Scientist: The target is a DUF7848 domain-containing protein from Streptomyces, possibly just one domain of it: MTRSVMRFVPYKTAQDVTAAPTYEAVCVSGDVEDCGEESGQWLTPHPVEVWMRAHRADTGHGRFRRAFVDYAEVGRAE

The starting binder is a nanobody: QVQLVESGGGLVQAGGTLKLSCAASGSISDINFMAWYRQAPGKQRELVASIDSDGNAYYADSVKGRFTISKDNAENTLYLRMNSLKPEDTAVYYCKAFRVRSGKYYQYWGQGTQVTVSS

The two are predicted to dock like this:
């Protein structure tokens, strides 16, 4: 059995802390087309949660696509 | 219906200070969340800072330590104090309010105020 030595370029992924993550949701309820109403971007999940519950209370819509958005850097490990 | 009007923008040299105001046409004491956003030329609108009804403040990392969000419920006004301004802070700044009341919700935007930071 021949064991090969593979050369890897070692990478690491880290969150880019210079860009704060954001939270948002969009209502995707609807038969023909999505409702499309949005919470907008927030710096914590709480306003988005409050918005989703309020939107459901107002419209009866209960399905949302949530987004947590951050940035990453991929650099050489060393 | 709440109308929001921003003021206090202008031209300032790098390292300078500005204080933005967002005057509301009605009470802000029952507004769940308020925020400042900004939009620079050719860029997407971004969140700068937010404040909840309990007074907890949150900041984008790009402004943390330099900007302070606050509100005055008696004057129905939201503030953004901007210290150590940089050319990168040049943008139109917008006020946003988010209210939930009687099973309904409302999102209000101001018209914006220009901040220009010269080098």
């Amino acid at each position: 059995m021949t064991r090969s030595v593979m050369r890897f370029v070692p990478y690491k992924t880290a969150q880019d802390v210079t860009a704060a993550p954001t939270y948002e949701a969009v209502c995707v309820s609807g038969d023909v087309e999505d409702c499309g109403e949005e919470s907008g971007q927030w710096l914590t999940p709480h306003p988005v949660e409050v918005w989703m519950r309020a939107h459901r209370a107002d419209t009866g819509h209960g399905r949302f696509r949530r987004a947590f958005v951050d940035y990453a850097e991929v650099g050489r490990a060393e | 219906q709440v109308q929001l009007v921003e003021s206090g923008g202008g031209l300032v040299q790098a390292g300078g200070t500005l204080k933005l105001s967002c005057a509301a046409s009605g009470s802000i004491s029952d507004i769940n969340f308020m925020a400042w956003y900004r939009q620079a030329p050719g860029k997407q609108r971004e969140l700068v800072a937010s404040i909840d009804s309990d007074g907890n403040a949150y900041y984008a990392d790009s402004v943390k330590g330099r900007f302070t969000i606050s509100k005055d419920n008696a004057e129905n006004t939201l503030y953004l104090r901007m210290n150590s301004l940089k050319p990168e802070d040049t943008a139109v700044y917008y006020c946003k309010a988010f209210r939930v009341r009687s099973g309904k919700y409302y999102q209000y935007w101001g018209q914006g105020t220009q901040v220009t930071v010269s080098s």

With each chain numbered sequentially, how does it sit?

Colleague: The structures are computed, and every binding change is a prediction from the modelled interface, never a measurement. The binder's Phe33, Ala35, Leu47, Ser50, Lys96 and Phe98 gather around the target's Trp42. Its CDR3 loop reaches along the target helix bearing Val50, Trp51 and His55, while framework Tyr37 hydrogen-bonds to the backbone of target Gln41.

Scientist: The first trial is F33S, in CDR1. Does it make a worse binder?

Colleague: Yes, far worse in the prediction. Phe33 rests against the target's Trp42, His46, Pro47 and Val50. Serine offers much less surface to cover that patch, and no reliable pose emerges.

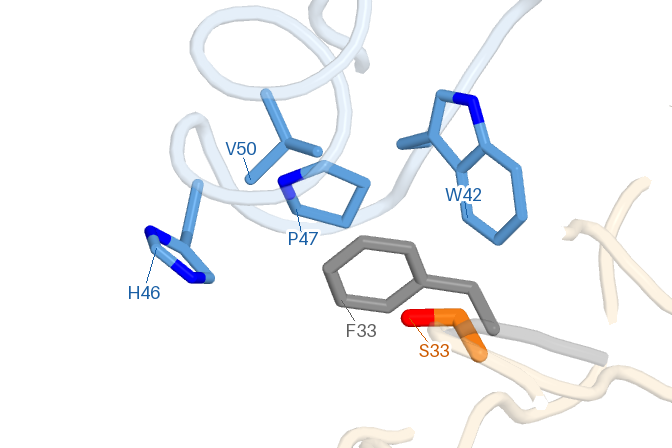
F33S near target Trp42, His46, Pro47 and Val50, with the old side chain gray, the new one orange and target residues blue. In every panel, a dashed line is a polar contact in that particular model; the text follows the consensus of the predictions, so the two can differ.

Scientist: Does Q107F, in CDR3, loosen the hold on the target?

Colleague: No, the predicted hold becomes firmer. Gln107 hydrogen-bonds to the backbone of target Glu38, whereas phenylalanine lies against target Ser39 and Trp51. Binder Phe98 also reaches target Pro47. The aromatic packing seems to outweigh the lost bond and other losses, including binder Ala35 and Ser50 leaving target Trp42. This becomes the working design.

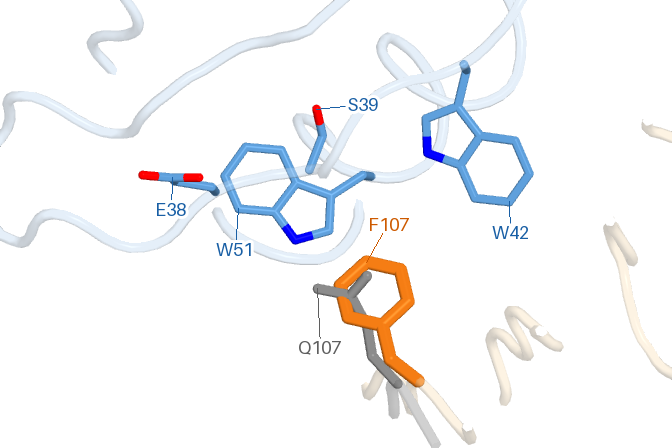
Q107F with target Glu38, Ser39, Trp42 and Trp51.

Scientist: With Phe107 in place, would F33S be a step backward?

Colleague: Yes, predicted binding again worsens greatly. The ring's contacts around target Trp42 and Pro47 give way to an uncertain pose, so Phe107 apparently cannot compensate.

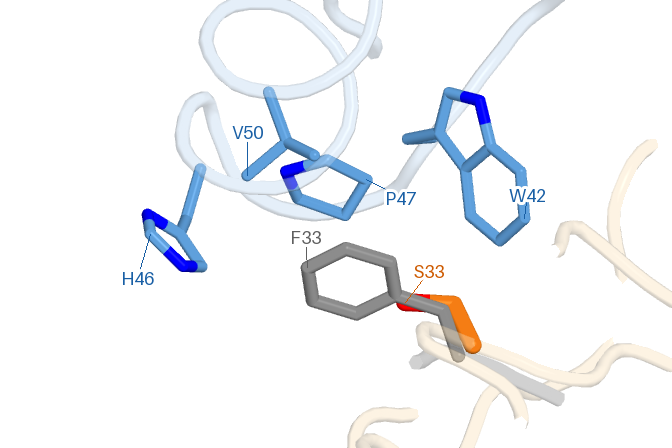
F33S with target Trp42, His46, Pro47 and Val50.

Scientist: Is the binder worse after Y59D, in CDR2?

Colleague: No, it is predicted to bind better. Tyr59 only grazes target Leu43, and aspartate grazes Leu43 and Ala20. Binder Ala35 and Ser50 return to target Trp42, and binder Leu47 meets target Gln41, so the benefit may be indirect. Asp59 joins the working design.

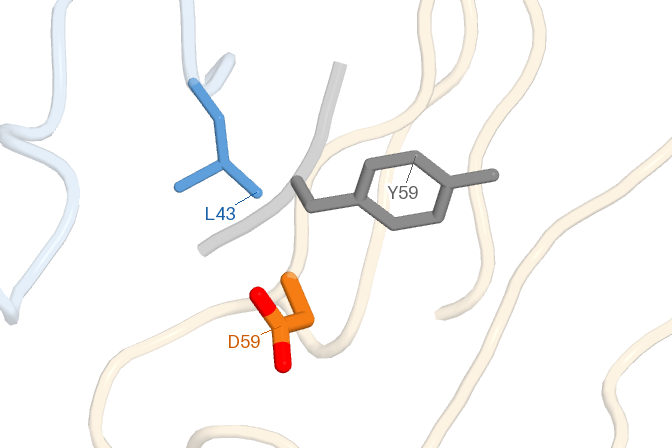
Y59D beside target Leu43.

Scientist: Does D54L, also in CDR2, weaken the hold?

Colleague: Yes, the modelled hold is reduced. Neither side chain has a lasting target contact. Elsewhere, binder Asp61 leaves target Tyr71, and binder Lys64 loses a hydrogen bond to target Thr18. The local contacts don't explain why, and Asp54 stays.

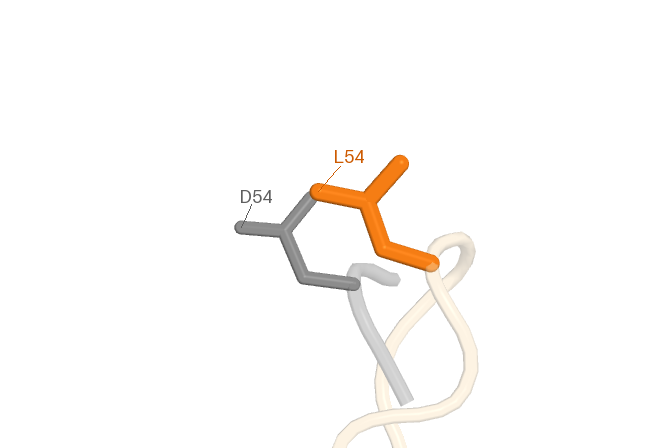
D54L, with no target residue close enough to be drawn.

Scientist: Would D59I be a step backward?

Colleague: Yes, predicted binding worsens. Isoleucine still brushes target Leu43 but no longer Ala20, and the binder's Ala35, Leu47 and Asp61 lose contact with target Trp42, Gln41 and Tyr71, respectively. Since aspartate also beats tyrosine, this peripheral spot may prefer a small, charged side chain.

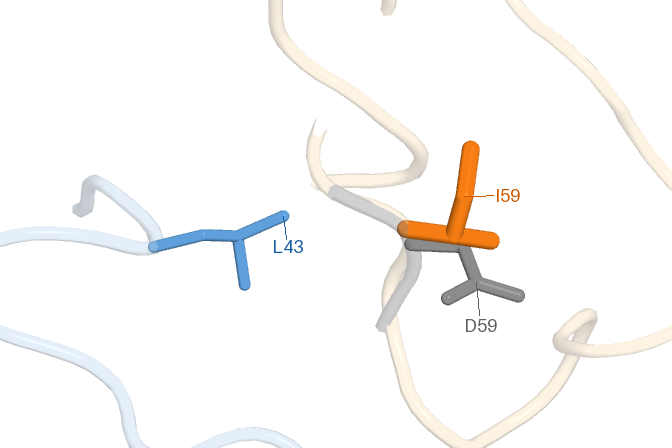
D59I beside target Leu43.

Scientist: Does F33N leave a worse binder than the working design?

Colleague: Yes, it is predicted to bind far worse, with no dependable pose. Asparagine's polar amide is probably a poor substitute for a ring against target Trp42, Pro47 and Val50.

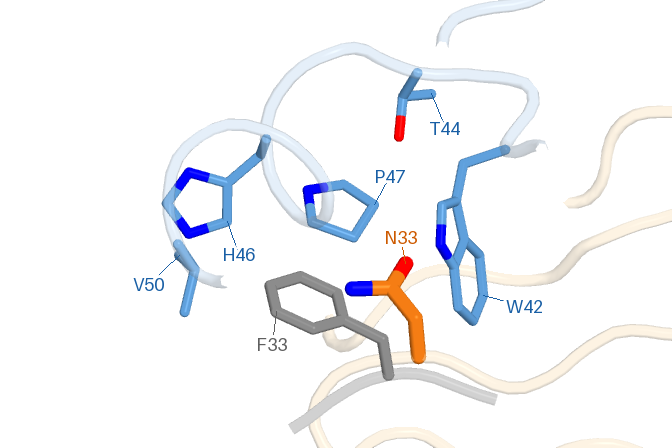
F33N with target Trp42, Thr44, His46, Pro47 and Val50.

Scientist: Does the CDR3 mutation F98I reduce the hold?

Colleague: Yes, the predicted hold drops sharply. Phe98 nestles among target Trp42, Pro47, Val50 and Trp51, and the isoleucine variant cannot be placed with confidence. Isoleucine is hydrophobic too, but its shorter, branched shape presumably cannot fill the same space.

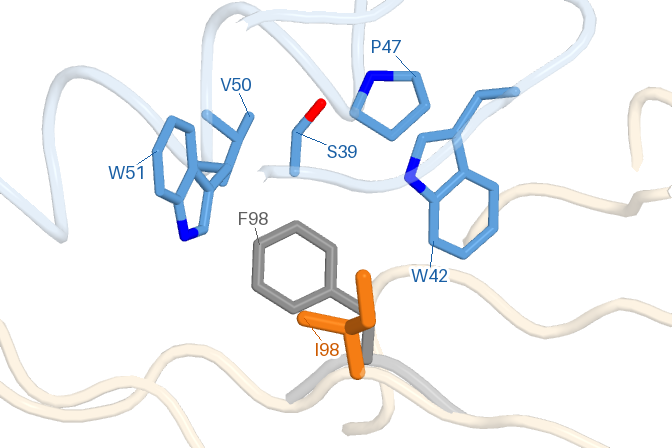
F98I laid onto the earlier design's pose, with target Trp42, Pro47, Val50 and Trp51.

Scientist: Would G103L, further along that loop, set the binder back?

Colleague: No, the prediction is more like standing still. Glycine and leucine both merely skim target Ala54, Ala57 and Asp58. The added side chain seems to find nothing to grip, and the working design keeps Gly103.

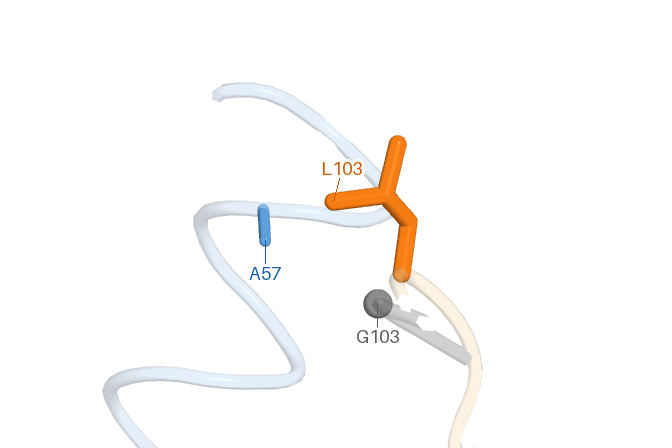
G103L near target Ala57.

Scientist: Is binding worse after Y105N, also in CDR3?

Colleague: Yes, far worse as modelled. Tyr105 lies along target Trp51, Ala54 and His55, hydrogen-bonding to His55. Asparagine still touches Trp51 and bonds to it and to the backbone of target Glu38, but the pose shifts. Despite some new contacts, binder Tyr37 loses its bond to target Gln41, and binder Phe33 leaves target His46. The long aromatic side chain likely helps keep the binder aligned on the helix.

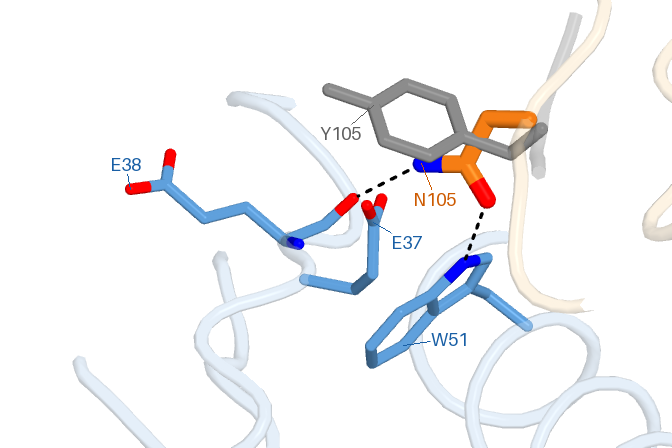
Y105N near target Glu37, Glu38 and Trp51, with the old binder laid onto the new pose.

Scientist: Does F33W weaken the grip?

Colleague: Yes, the predicted grip is much weaker, and the pose is unresolved. Tryptophan remains aromatic, but may be too bulky for phenylalanine's place between target Trp42 and the helix.

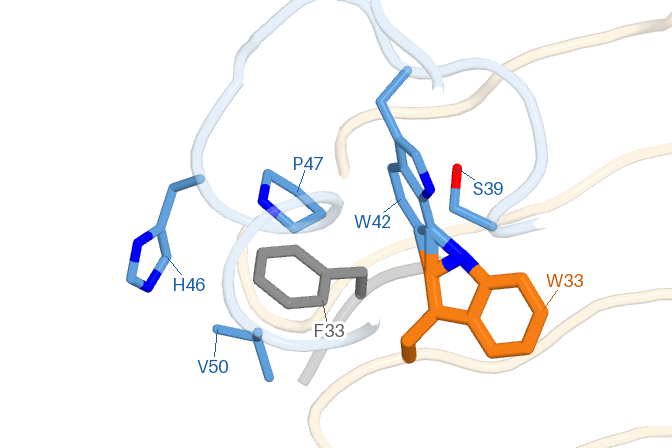
F33W with target Trp42, His46, Pro47 and Val50.

Scientist: Would F98W be a step backward?

Colleague: Yes, a large one in the prediction, leaving no trustworthy pose. With isoleucine also faring badly, the space between target Trp42 and Trp51 appears to need phenylalanine's particular size and shape.

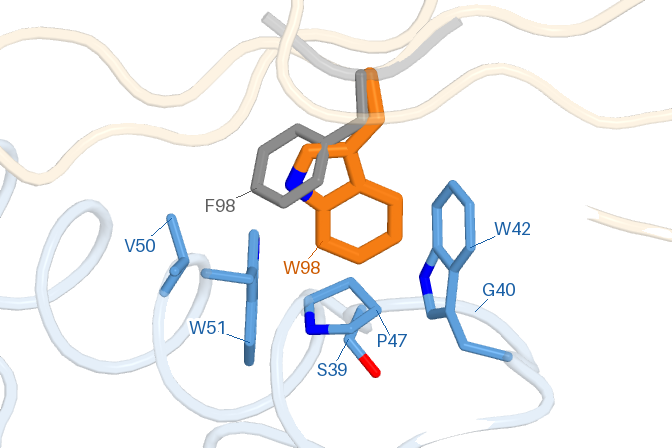
F98W laid onto the earlier design's pose, with target Trp42, Pro47, Val50 and Trp51.

Scientist: Does F33V make a worse binder?

Colleague: Yes, predicted binding is far worse, again without a settled pose. Valine is nonpolar but probably too short to span target Trp42, His46, Pro47 and Val50 as Phe33 does.

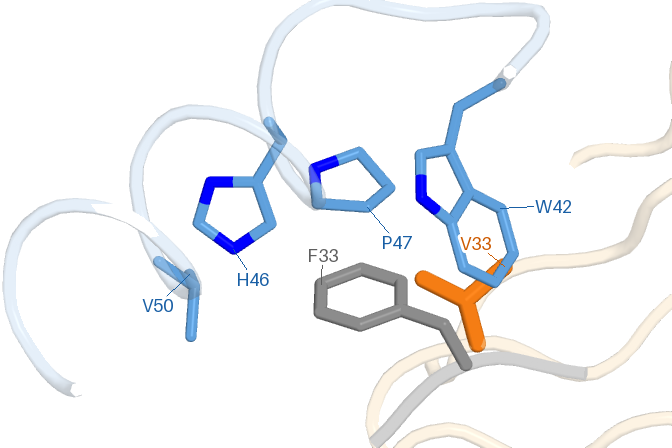
F33V with target Trp42, His46, Pro47 and Val50.

Scientist: Does S50V, in CDR2, reduce the hold?

Colleague: Yes, the computed hold falls steeply. Binder Ser50 sits against target Trp42, and with valine there is no convincing placement. The branched side chain may crowd that ring, and it lacks serine's hydroxyl.

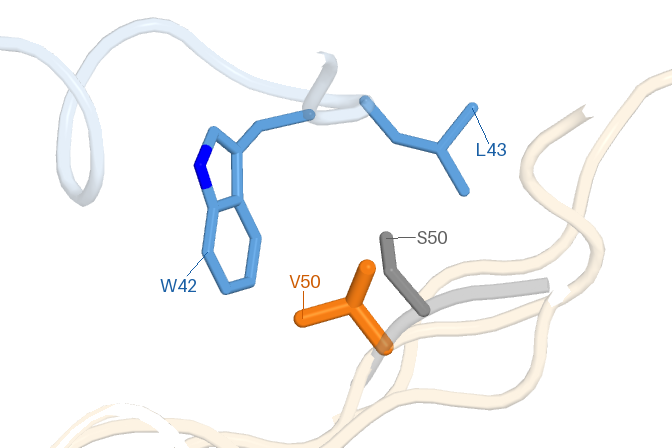
S50V beside target Trp42 and Leu43.

Scientist: Would N32D+F33S, together in CDR1, be a step backward?

Colleague: No, a predicted step forward. Asn32 has no stable target contact, but Asp32 hydrogen-bonds to target His46. Ser33 still touches target Trp42 and Pro47, giving up His46 and Val50. Binder Ser50 gains a bond to the backbone of target Leu43, while binder Val100 leaves target Ala54.

The new polar contacts may make the ring dispensable. But N32D is never tried alone, and the earlier F33S variants lack Asp59, so the credit belongs to the pair. Both enter the working design.

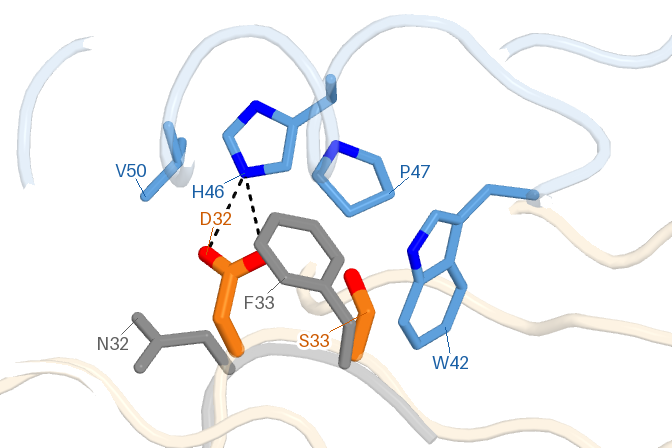
N32D+F33S with target Trp42, His46, Pro47 and Val50.

Scientist: Is this binder worse after S50W?

Colleague: Yes, it is predicted to bind far worse and has no clear pose. Tryptophan cannot reproduce serine's hydroxyl bond to the backbone of target Leu43, and it probably crowds target Trp42. As with valine, room seems scarce.

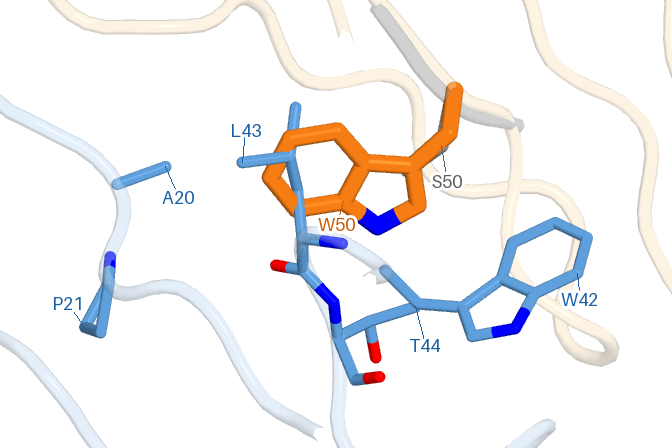
S50W laid onto the earlier design's pose, with target Trp42, Leu43 and Thr44.

Scientist: Does F107Y loosen the hold?

Colleague: Yes, greatly, according to the prediction. Phe107 fits against target Ser39 and Trp51, yet the tyrosine variant yields no reliable arrangement. The added hydroxyl may lack space or a bonding partner, though the contacts can't establish that.

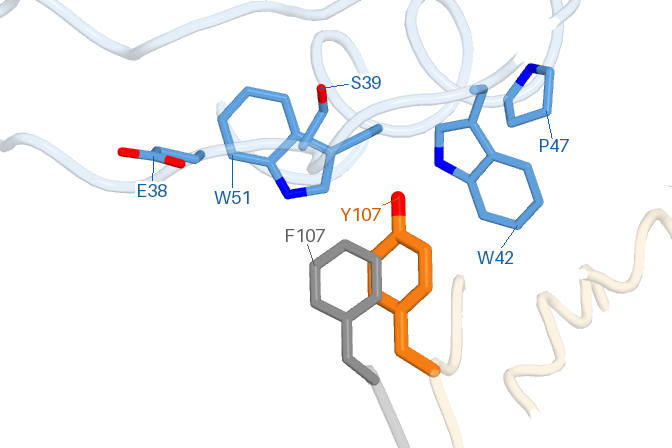
F107Y with target Glu38, Ser39, Trp42 and Trp51.

Scientist: Would D54L on the present working design be a step backward?

Colleague: No, it is a step forward in predicted binding. Asp54 has no persistent contact, but leucine now leans on target His46. Binder Asp52 also meets His46 and hydrogen-bonds to target Thr44, and binder Asp32 reaches target Val50. The earlier D54L trial differs only in lacking N32D+F33S, so that pair seems to bring His46 within leucine's reach. Leu54 is kept.

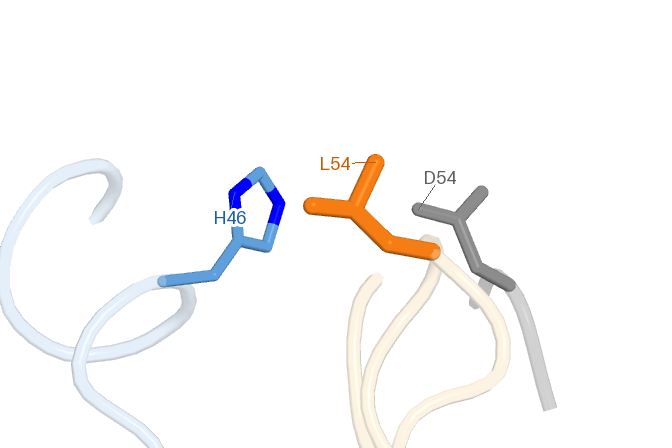
D54L beside target His46.

Scientist: Which design is best overall?

Colleague: The one carrying N32D+F33S+D54L+Y59D+Q107F. It is predicted to bind far better than the start, with a confidently modelled interface: QVQLVESGGGLVQAGGTLKLSCAASGSISDIDSMAWYRQAPGKQRELVASIDSLGNAYDADSVKGRFTISKDNAENTLYLRMNSLKPEDTAVYYCKAFRVRSGKYYFYWGQGTQVTVSS

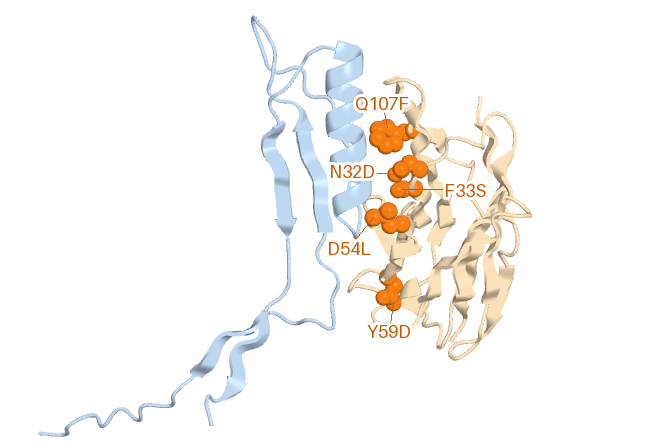
The whole final complex, with the target pale blue, the binder pale orange and side chains that differ from the start as orange spheres.

Scientist: What does this target want from a binder?

Colleague: The predictions favor close-fitting aromatic side chains around the target's Trp42 and Trp51: phenylalanine at binder positions 98 and 107, and tyrosine at 105, which also bonds to target His55. They favor a small serine at binder position 50, beside target Trp42 and Leu43, and aspartate at the peripheral position 59.

Around target His46, binder Phe33 serves, but Asp32 with Ser33 is predicted to do better, and better still with Leu54. The predictions argue against replacing Phe33 alone, adding Leu54 without that pair, enlarging Ser50, reshaping Phe98, shortening Tyr105 or adding a hydroxyl to Phe107. Extra hydrophobic bulk at the rim, as at binder position 103, brings no predicted gain.